A single histidine lies among the mostly nonpolar strand residues of this site on a bacterial type 1 fimbrial protein, with glutamine-bearing loops nearby. The binder is a helical minibinder of 78 residues. All structures here are models, and every verdict on binding comes from a computed assessment of the interface, not from an experiment.

Target sequence: MNRNIAIVVALLCASSAVHAQQGTITFVGQIVQETCVVAPASNGSGDGPDFTVHLPSLSQRALDGAGKRGVAMPFHVVVGSNERPCRQHNVRARFVDAGDNNTAGRLANRGTAANVDIVVQSAQQQDINLNSNAGSLMVPINPAGVGMLGWSANYHATAAASAGSVTARLQYLLDYP

Starting binder: MSEIEIQQAAARIYNKLMFAAYSAHPKKSKKELLKEIKENEPEEVVKAYEEVMKDGKVLPFEEFREKFLELAEKYQNQ

Computed backbone of the complex, before any changes:
Amino acid sequence: MNRNIAIVVALLCASSAVHAQQGTITFVGQIVQETCVVAPASNGSGDGPDFTVHLPSLSQRALDGAGKRGVAMPFHVVVGSNERPCRQHNVRARFVDAGDNNTAGRLANRGTAANVDIVVQSAQQQDINLNSNAGSLMVPINPAGVGMLGWSANYHATAAASAGSVTARLQYLLDYP
Amino acid sequence: MSEIEIQQAAARIYNKLMFAAYSAHPKKSKKELLKEIKENEPEEVVKAYEEVMKDGKVLPFEEFREKFLELAEKYQNQ
Repeated sequence: MNRNIAIVVALLCASSAVHAQQGTITFVGQIVQETCVVAPASNGSGDGPDFTVHLPSLSQRALDGAGKRGVAMPFHVVVGSNERPCRQHNVRARFVDAGDNNTAGRLANRGTAANVDIVVQSAQQQDINLNSNAGSLMVPINPAGVGMLGWSANYHATAAASAGSVTARLQYLLDYP
Repeated sequence: MSEIEIQQAAARIYNKLMFAAYSAHPKKSKKELLKEIKENEPEEVVKAYEEVMKDGKVLPFEEFREKFLELAEKYQNQ
């Protein structure tokens, strides 16, 4: 019974001024009269805002040194549809870290292959820094209420890659500027 | 062009094609895309694009890429 009193004293010591840390969490979103439908348009498995993009299998020899890449895989997000038009003027993605962003602004591999990242590129095949969002551009929503964001994903070798699985998560938010 | 270069061009062009298809004026935007391709891409890429798009349909990307590669390789040997 008296051991419980000692635990309370230890907790008070743990709460001291060592934790004078602060941070800012920014929430980005909007409230609209109607929500815009979000779905993949191509190269995605799924029928909502959460979907999977499958990269083609690639020979290890294609990734036999730092900076080597495979074939880009385009993927798209569509907002709105003819049945449920999006009543916004523009759309833009803002990428946030789901836990897989690395310091190079790419996605670290959660799979078994060594020395390989996933790079996300603009539709023009320019690298996007997923930490800073440099390269994420606004696109217009057309008068029919449909807007489309497009990107490419690719393997990126950081050294000679090993054989193995490649998987990572990309988290995005949509803004309607 | 190497096989990889052709396939990268296919991916780049497919993104532009998807934007054109979802634009306010898809026929006009696809016409402008063809002009851009003719101005900026090698002849084998231009010819491959024209052939893949001759029916006006946008194929699923994997099918688009495979046909594009086959045709571009064919045309660069002419």

The binder's first helix lies across the site, running from the target's G70 to A72 loop past P74 and the histidine, H76, toward M148. The binder's F61, in helix 4, rests against the target's N43, M73 and P74. Each variant is made from the parent sequence, meaning the best design so far, and is compared with it. Mutations always refer to the binder.

## Variant 1: position 14

Y14->K gives a poorer predicted binder. In the parent sequence, this helix 1 tyrosine lies against the target's P74 and H76, while the lysine variant cannot be placed reliably. A flexible, charged chain is probably a weak substitute for a flat ring beside proline and histidine. The tyrosine stays.

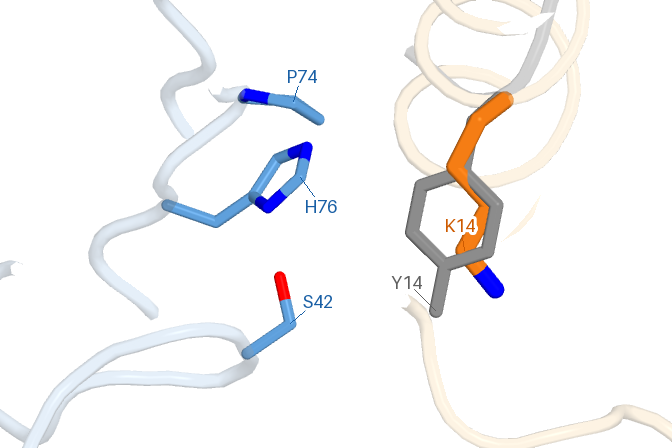
Y14->K, overlaid on the parent's pose near the target's S42, P74 and H76, with the old side chain gray, the new one orange and target residues blue. Each close-up shows one of several predicted models, with close polar atoms joined by dashes; the discussion ignores those that don't recur across predictions.

## Variant 2: positions 19 and 23

Together, F19->W and S23->D bring a predicted loss. The binder's F19 sits against the target's A123, M148 and G150, and S23, in the loop after helix 1, grazes the target's N142. The variant has no dependable pose. Either the larger ring or the new negative charge could be responsible, and neither is kept.

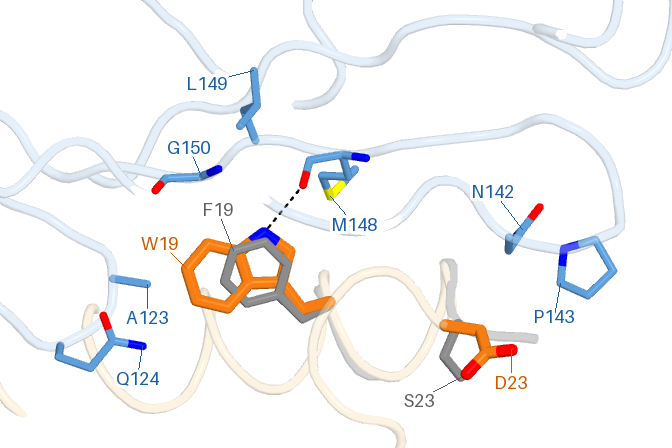
F19->W and S23->D near the target's A123, N142, M148 and G150.

## Variant 3: position 3

With E3->S, the design is a better predicted binder. Neither glutamate nor serine makes a lasting target contact from this spot near the start of helix 1, and the binder's Q8 even loses its hydrogen bond to the backbone of the target's A72. The contacts do not explain the gain. S3 enters the parent sequence.

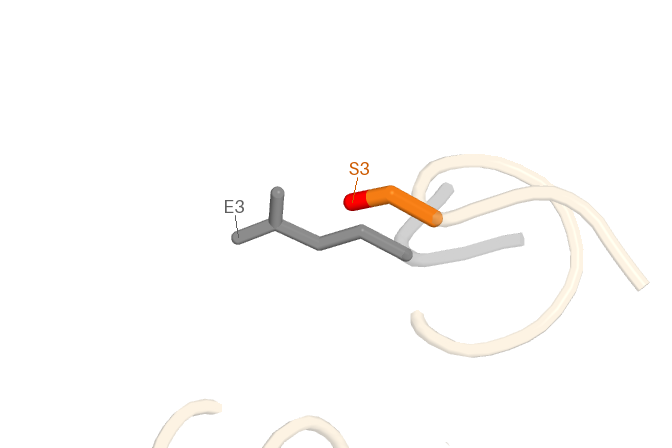
E3->S, with no target residue near enough to draw.

## Variant 4: position 19

F19->V causes a large predicted loss. In the current parent, the phenylalanine only brushes the target's V139 and M148, yet with valine the model finds no convincing placement. Valine is shorter and, being branched close to the backbone, less suited to a helix, so lost reach or a less stable helix may contribute. F19 is retained.

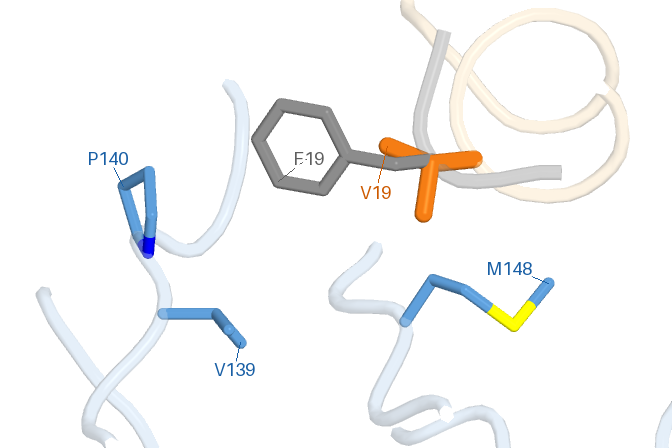
F19->V beside the target's V139, P140 and M148.

## Variant 5: positions 11 and 18

Combining A11->K with M18->L makes a much poorer predicted binder. Both are in helix 1, where A11 fits against the target's A72 and P74, and M18 against its H76 and M148. The variant's pose is too uncertain to give contacts. A long, charged lysine may not fit where a methyl group sits, but this pair cannot separate the two effects. The parent is unchanged.

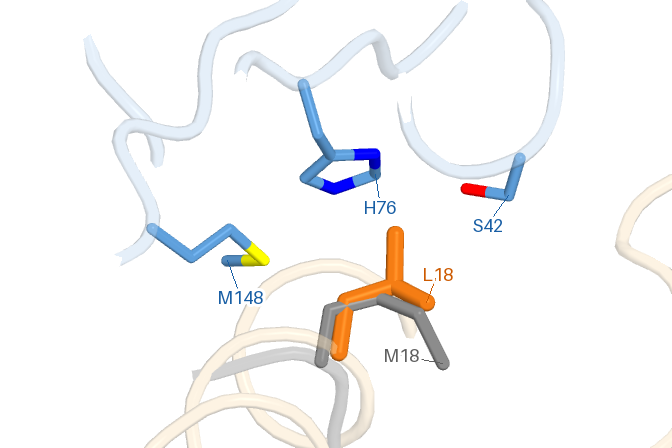
M18->L, overlaid on the parent's pose near the target's S42, H76 and M148.

## Variant 6: position 8

Q8->N yields a large predicted gain. In the parent, the glutamine's own backbone hydrogen-bonds to the target's Q125. Asparagine keeps that bond and adds hydrogen bonds to the backbone of the target's G70 and A72. One methylene shorter, it probably holds its amide at a better distance from this loop, with less flexibility to give up. N8 is carried forward.

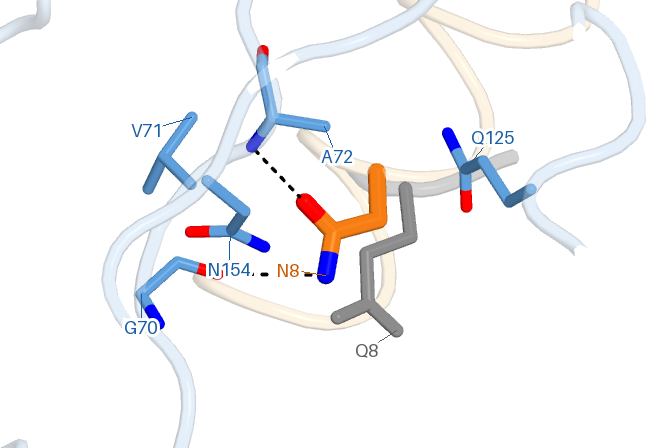
Q8->N among the target's G70, V71, A72, Q125 and N154.

## Variant 7: position 65

The R65->H variant is a far poorer predicted binder. From helix 4, arginine makes light contact with the target's P56, V71 and M73, whereas histidine only skims V71. The binder's N8 also loses its bond to the target's G70 backbone. Arginine's length or charge may help seat this end of the interface, and it stays.

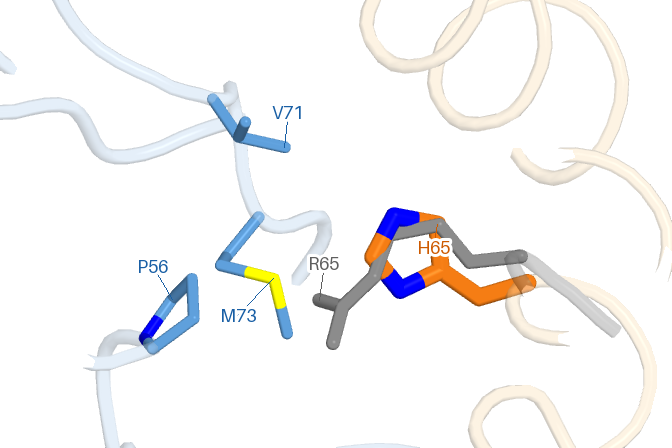
R65->H near the target's P56, V71 and M73.

## Variant 8: position 14

A large predicted loss follows Y14->A. Tyrosine covers the target's P74 and H76, but alanine only just reaches P74. Since lysine also fares badly here, the likely explanation is that this parent benefits from a broad aromatic surface at position 14. The mutation is dropped.

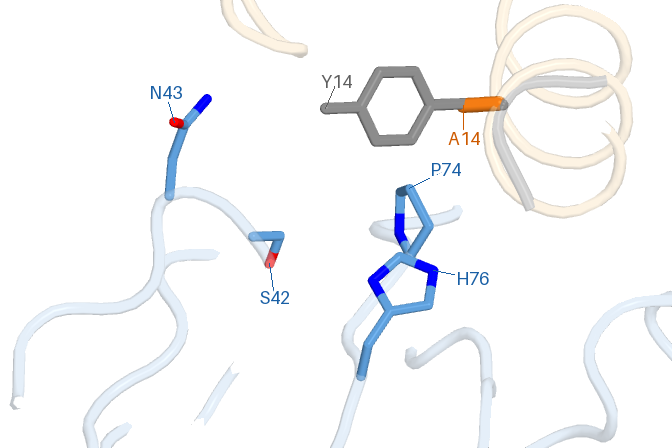
Y14->A near the target's S42, N43, P74 and H76.

## Variant 9: positions 8 and 12

N8->H and R12->L together produce a much poorer predicted binder. Histidine loses asparagine's bonds to the target's G70 and A72 backbone and merely grazes Q125. Leucine, one helical turn along, still lies against the target's Q124 and Q125 but cannot make arginine's hydrogen bond to Q125.

Elsewhere, the binder's A11 leaves the target's P74 and its N15 loses a bond to the target's W151 backbone, although its M18 now meets the target's S42. The lost polar contacts plausibly matter, but the cost cannot be assigned to one mutation. Neither is kept.

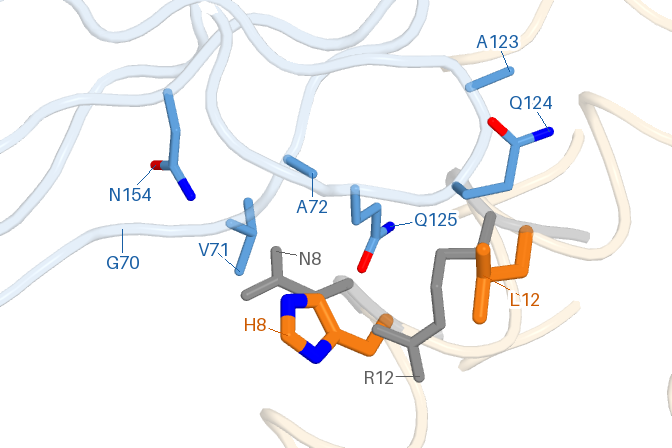
N8->H and R12->L near the target's G70, A72, Q124 and Q125.

## Variant 10: position 8

N8->K leads to a steep predicted loss. Asparagine's bonds to the target's G70, A72 and Q125 give way to a complex with no trustworthy pose. Lysine can donate hydrogen bonds, but it is probably too long for this approach to the loop, and it brings positive charge near the target's R69. N8 remains.

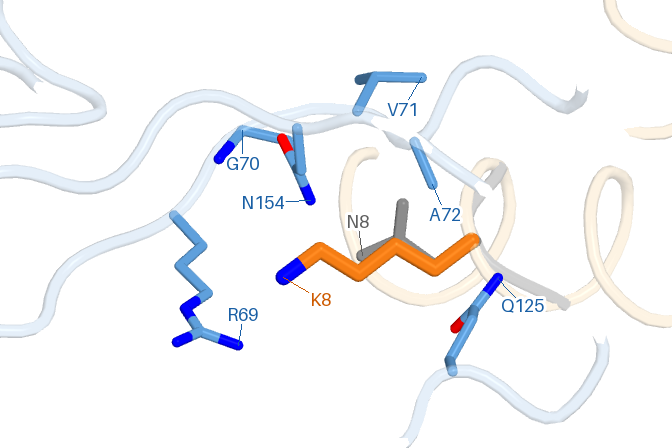
N8->K, overlaid on the parent's pose near the target's R69, G70, A72 and Q125.

## Variant 11: position 23

S23->P makes a poorer predicted binder. In this parent, the loop serine hydrogen-bonds to the backbone of the target's P140 and touches M148. Proline gives up both and instead bonds through its backbone to the target's N142. The binder's Y22 loses its own bond to N142, and N15 loses its bond to the target's W151 backbone. Proline has no hydroxyl and restricts the backbone, which may shift the end of helix 1. Serine stays.

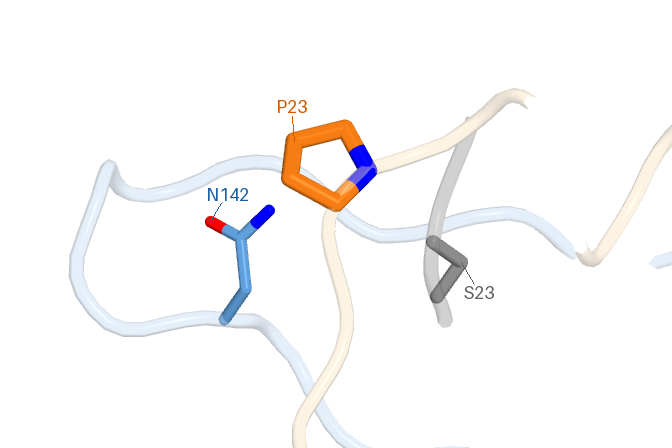
S23->P beside the target's N142, with the old binder overlaid on the new pose.

## Variant 12: positions 12 and 65

Pairing R12->I with R65->I results in a large predicted loss. I12 keeps contact with the target's Q125 but loses the hydrogen bond to it and the contact with Q124. I65 only brushes the target's V71, no longer reaching P56 or M73. Both mutations trade a long, charged side chain for a short, branched one, so their shares are unknown. Both arginines remain.

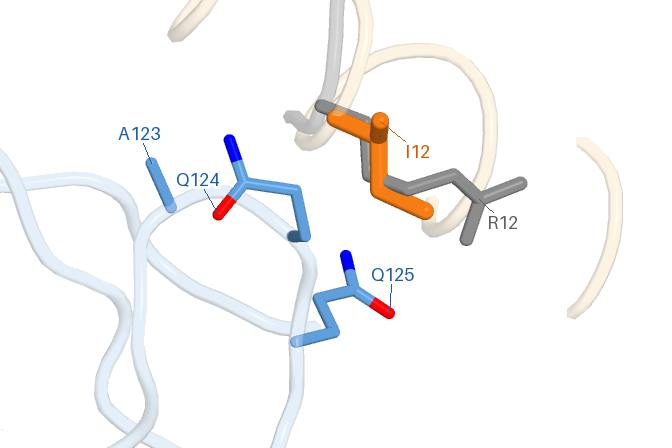
R12->I near the target's A123, Q124 and Q125.

## Variant 13: position 8

With N8->I, the design is a much poorer predicted binder. The model no longer settles on a placement. Isoleucine's side chain cannot reproduce asparagine's hydrogen bonds to the target's G70 and A72 backbone, which suggests that similar size is not enough without the amide. The mutation is discarded.

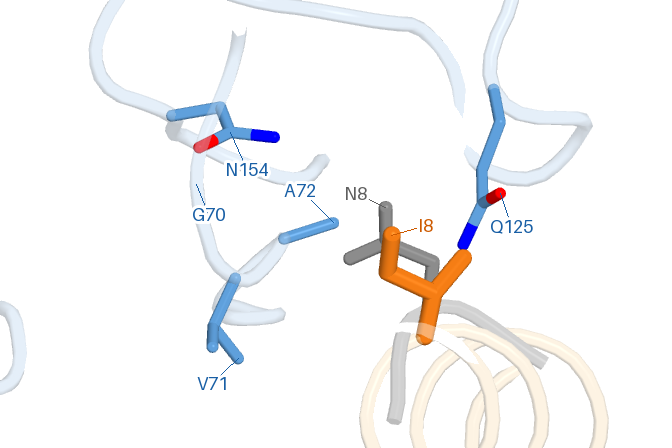
N8->I among the target's G70, V71, A72, Q125 and N154.

## Variant 14: positions 4 and 14

I4->F with Y14->W leaves predicted binding about the same. Early in helix 1, phenylalanine turns isoleucine's glancing contacts into firmer ones with the target's L58, A62, G70 and V71. Tryptophan keeps the target's P74 but loses H76.

The binder's R12 backbone and K16 gain contacts with the target's Q124, and its F19 with the target's P140, while its A11 leaves the target's A72. The mutations may offset each other, or both may be neutral. The parent sequence stands.

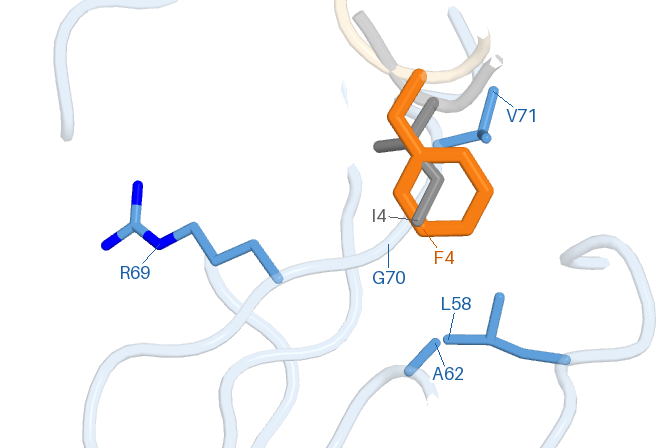
I4->F near the target's L58, A62, R69, G70 and V71.

## Variant 15: position 65

R65->F brings a large predicted loss. The ring presses against the target's M73 but gives up arginine's light contacts with P56 and V71. The binder's N8, N15 and F61 gain contacts with the target's V71, P74 and S42, respectively. However, the binder's N8 and R12 lose their hydrogen bonds to the target's Q125, and its A11 leaves the target's A72. As with histidine, a change in helix 4 appears to disturb bonding in helix 1. R65 is retained.

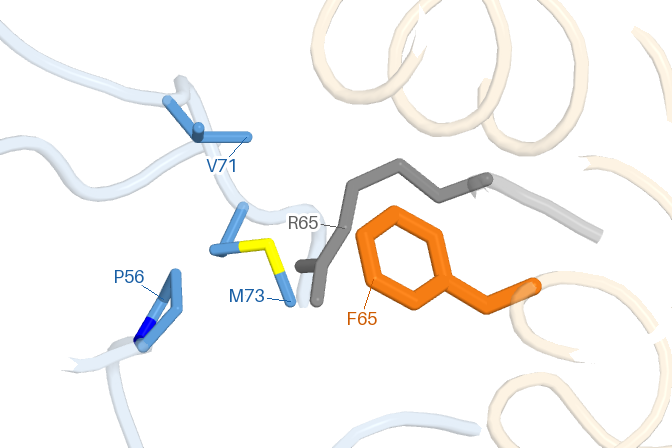
R65->F near the target's P56, V71 and M73.

## Variant 16: positions 8 and 22

The variant carrying N8->Q and Y22->F is a far poorer predicted binder. Glutamine keeps the bonds to the target's G70 and Q125 but misses A72. Late in helix 1, phenylalanine keeps tyrosine's contacts with the target's V78 and M148 and adds V146, but the backbone bond to N142 disappears. Reversing the large gain of variant 6 could account for the result by itself, so the effect of Y22->F is unclear. Neither is kept.

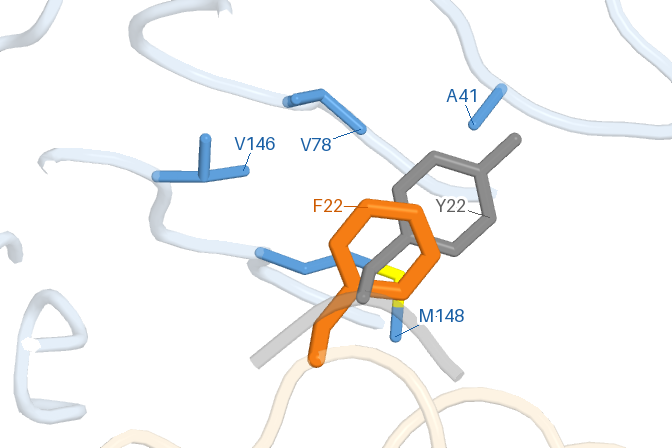
Y22->F near the target's A41, V78, V146 and M148.

## Variant 17: positions 15 and 18

N15->M and M18->L together give a predicted gain. In the middle of helix 1, asparagine hydrogen-bonds to the target's H76 and S152 and to the backbone of A123 and W151. Methionine replaces that network with nonpolar contacts to the target's P74, A123 and G150. Leucine meets the target's H76 and M148, just as M18 does.

The binder's K16 gains the target's Q124, while its A11 leaves the target's A72 and its Y14 leaves P74 and H76. Burying a nonpolar chain may be worth more here than bonds that compete with water, though neither mutation is tested alone. Leucine's presence also points toward A11->K as the trouble in variant 5. Both mutations join the parent sequence.

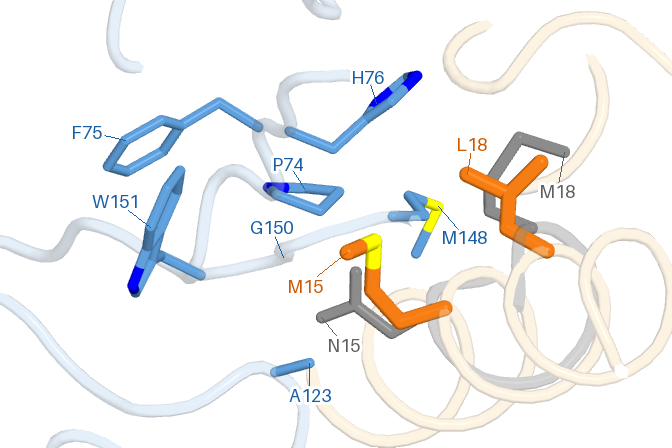
N15->M and M18->L near the target's P74, H76, A123, M148 and G150.

## Variant 18: positions 8 and 12

N8->Q combined with R12->M causes a large predicted loss. Glutamine makes none of asparagine's hydrogen bonds and only skims the target's V71, A72 and Q125. Methionine still lies against Q125 but loses the bond to it, and both it and the binder's K16 lose the target's Q124. The result fits the earlier preference for N8, leaving the separate cost of R12->M unknown. The parent is unchanged.

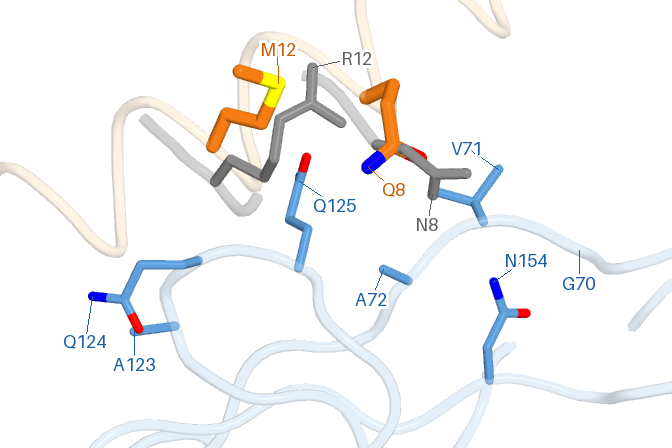
N8->Q and R12->M near the target's G70, V71, A72, Q124 and Q125.

## The final design

The best design is variant 17, which carries E3->S, Q8->N, N15->M and M18->L. It is a much better predicted binder than the starting design, and its interface is modelled with confidence.

Final binder: MSSIEIQNAAARIYMKLLFAAYSAHPKKSKKELLKEIKENEPEEVVKAYEEVMKDGKVLPFEEFREKFLELAEKYQNQ

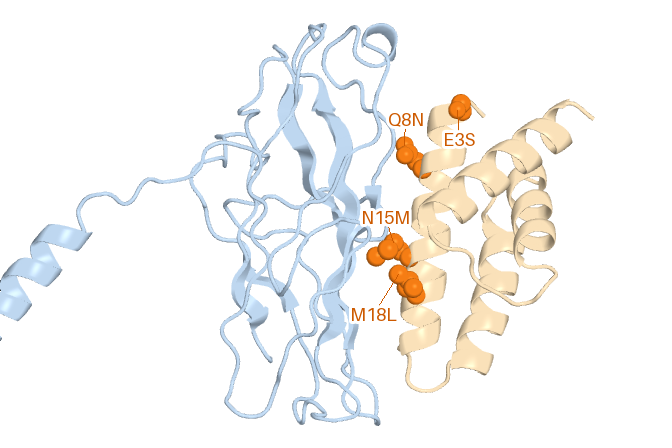
The whole final complex, with the target pale blue, the binder pale orange and side chains that differ from the start as orange spheres.

## What this target wants

The predictions favor a helix that makes hydrogen bonds near its start and nonpolar contacts farther along. The clearest preference is asparagine at binder position 8, bonding to the backbone of the target's G70 and A72. Next to it, the binder's R12 bonds to the target's Q125. Every nonpolar replacement of R12 comes with a predicted loss, though always alongside another mutation.

Along the rest of the helix, the models favor a small A11 against the target's P74, and M15 with L18 over the target's P74, H76, A123, G150 and M148. The binder's F19 and Y22 extend this surface around the target's M148, with Y22 reaching V78 and V146, while the binder's F61 covers the target's N43, M73 and P74. An aromatic residue is preferred at position 14, although its contacts fade in the final model. Arginine is preferred at 65 despite its light touch, and serine over glutamate at 3 for reasons the contacts leave open.

The predictions argue against longer or nonpolar side chains at binder position 8, lysine or alanine at 14, valine at 19, proline at 23 and rings at 65. Lysine at 11 is also suspect. Added nonpolar contact does not guarantee a predicted gain, particularly when the hydrogen bonds of the binder's N8 and R12 are lost in exchange.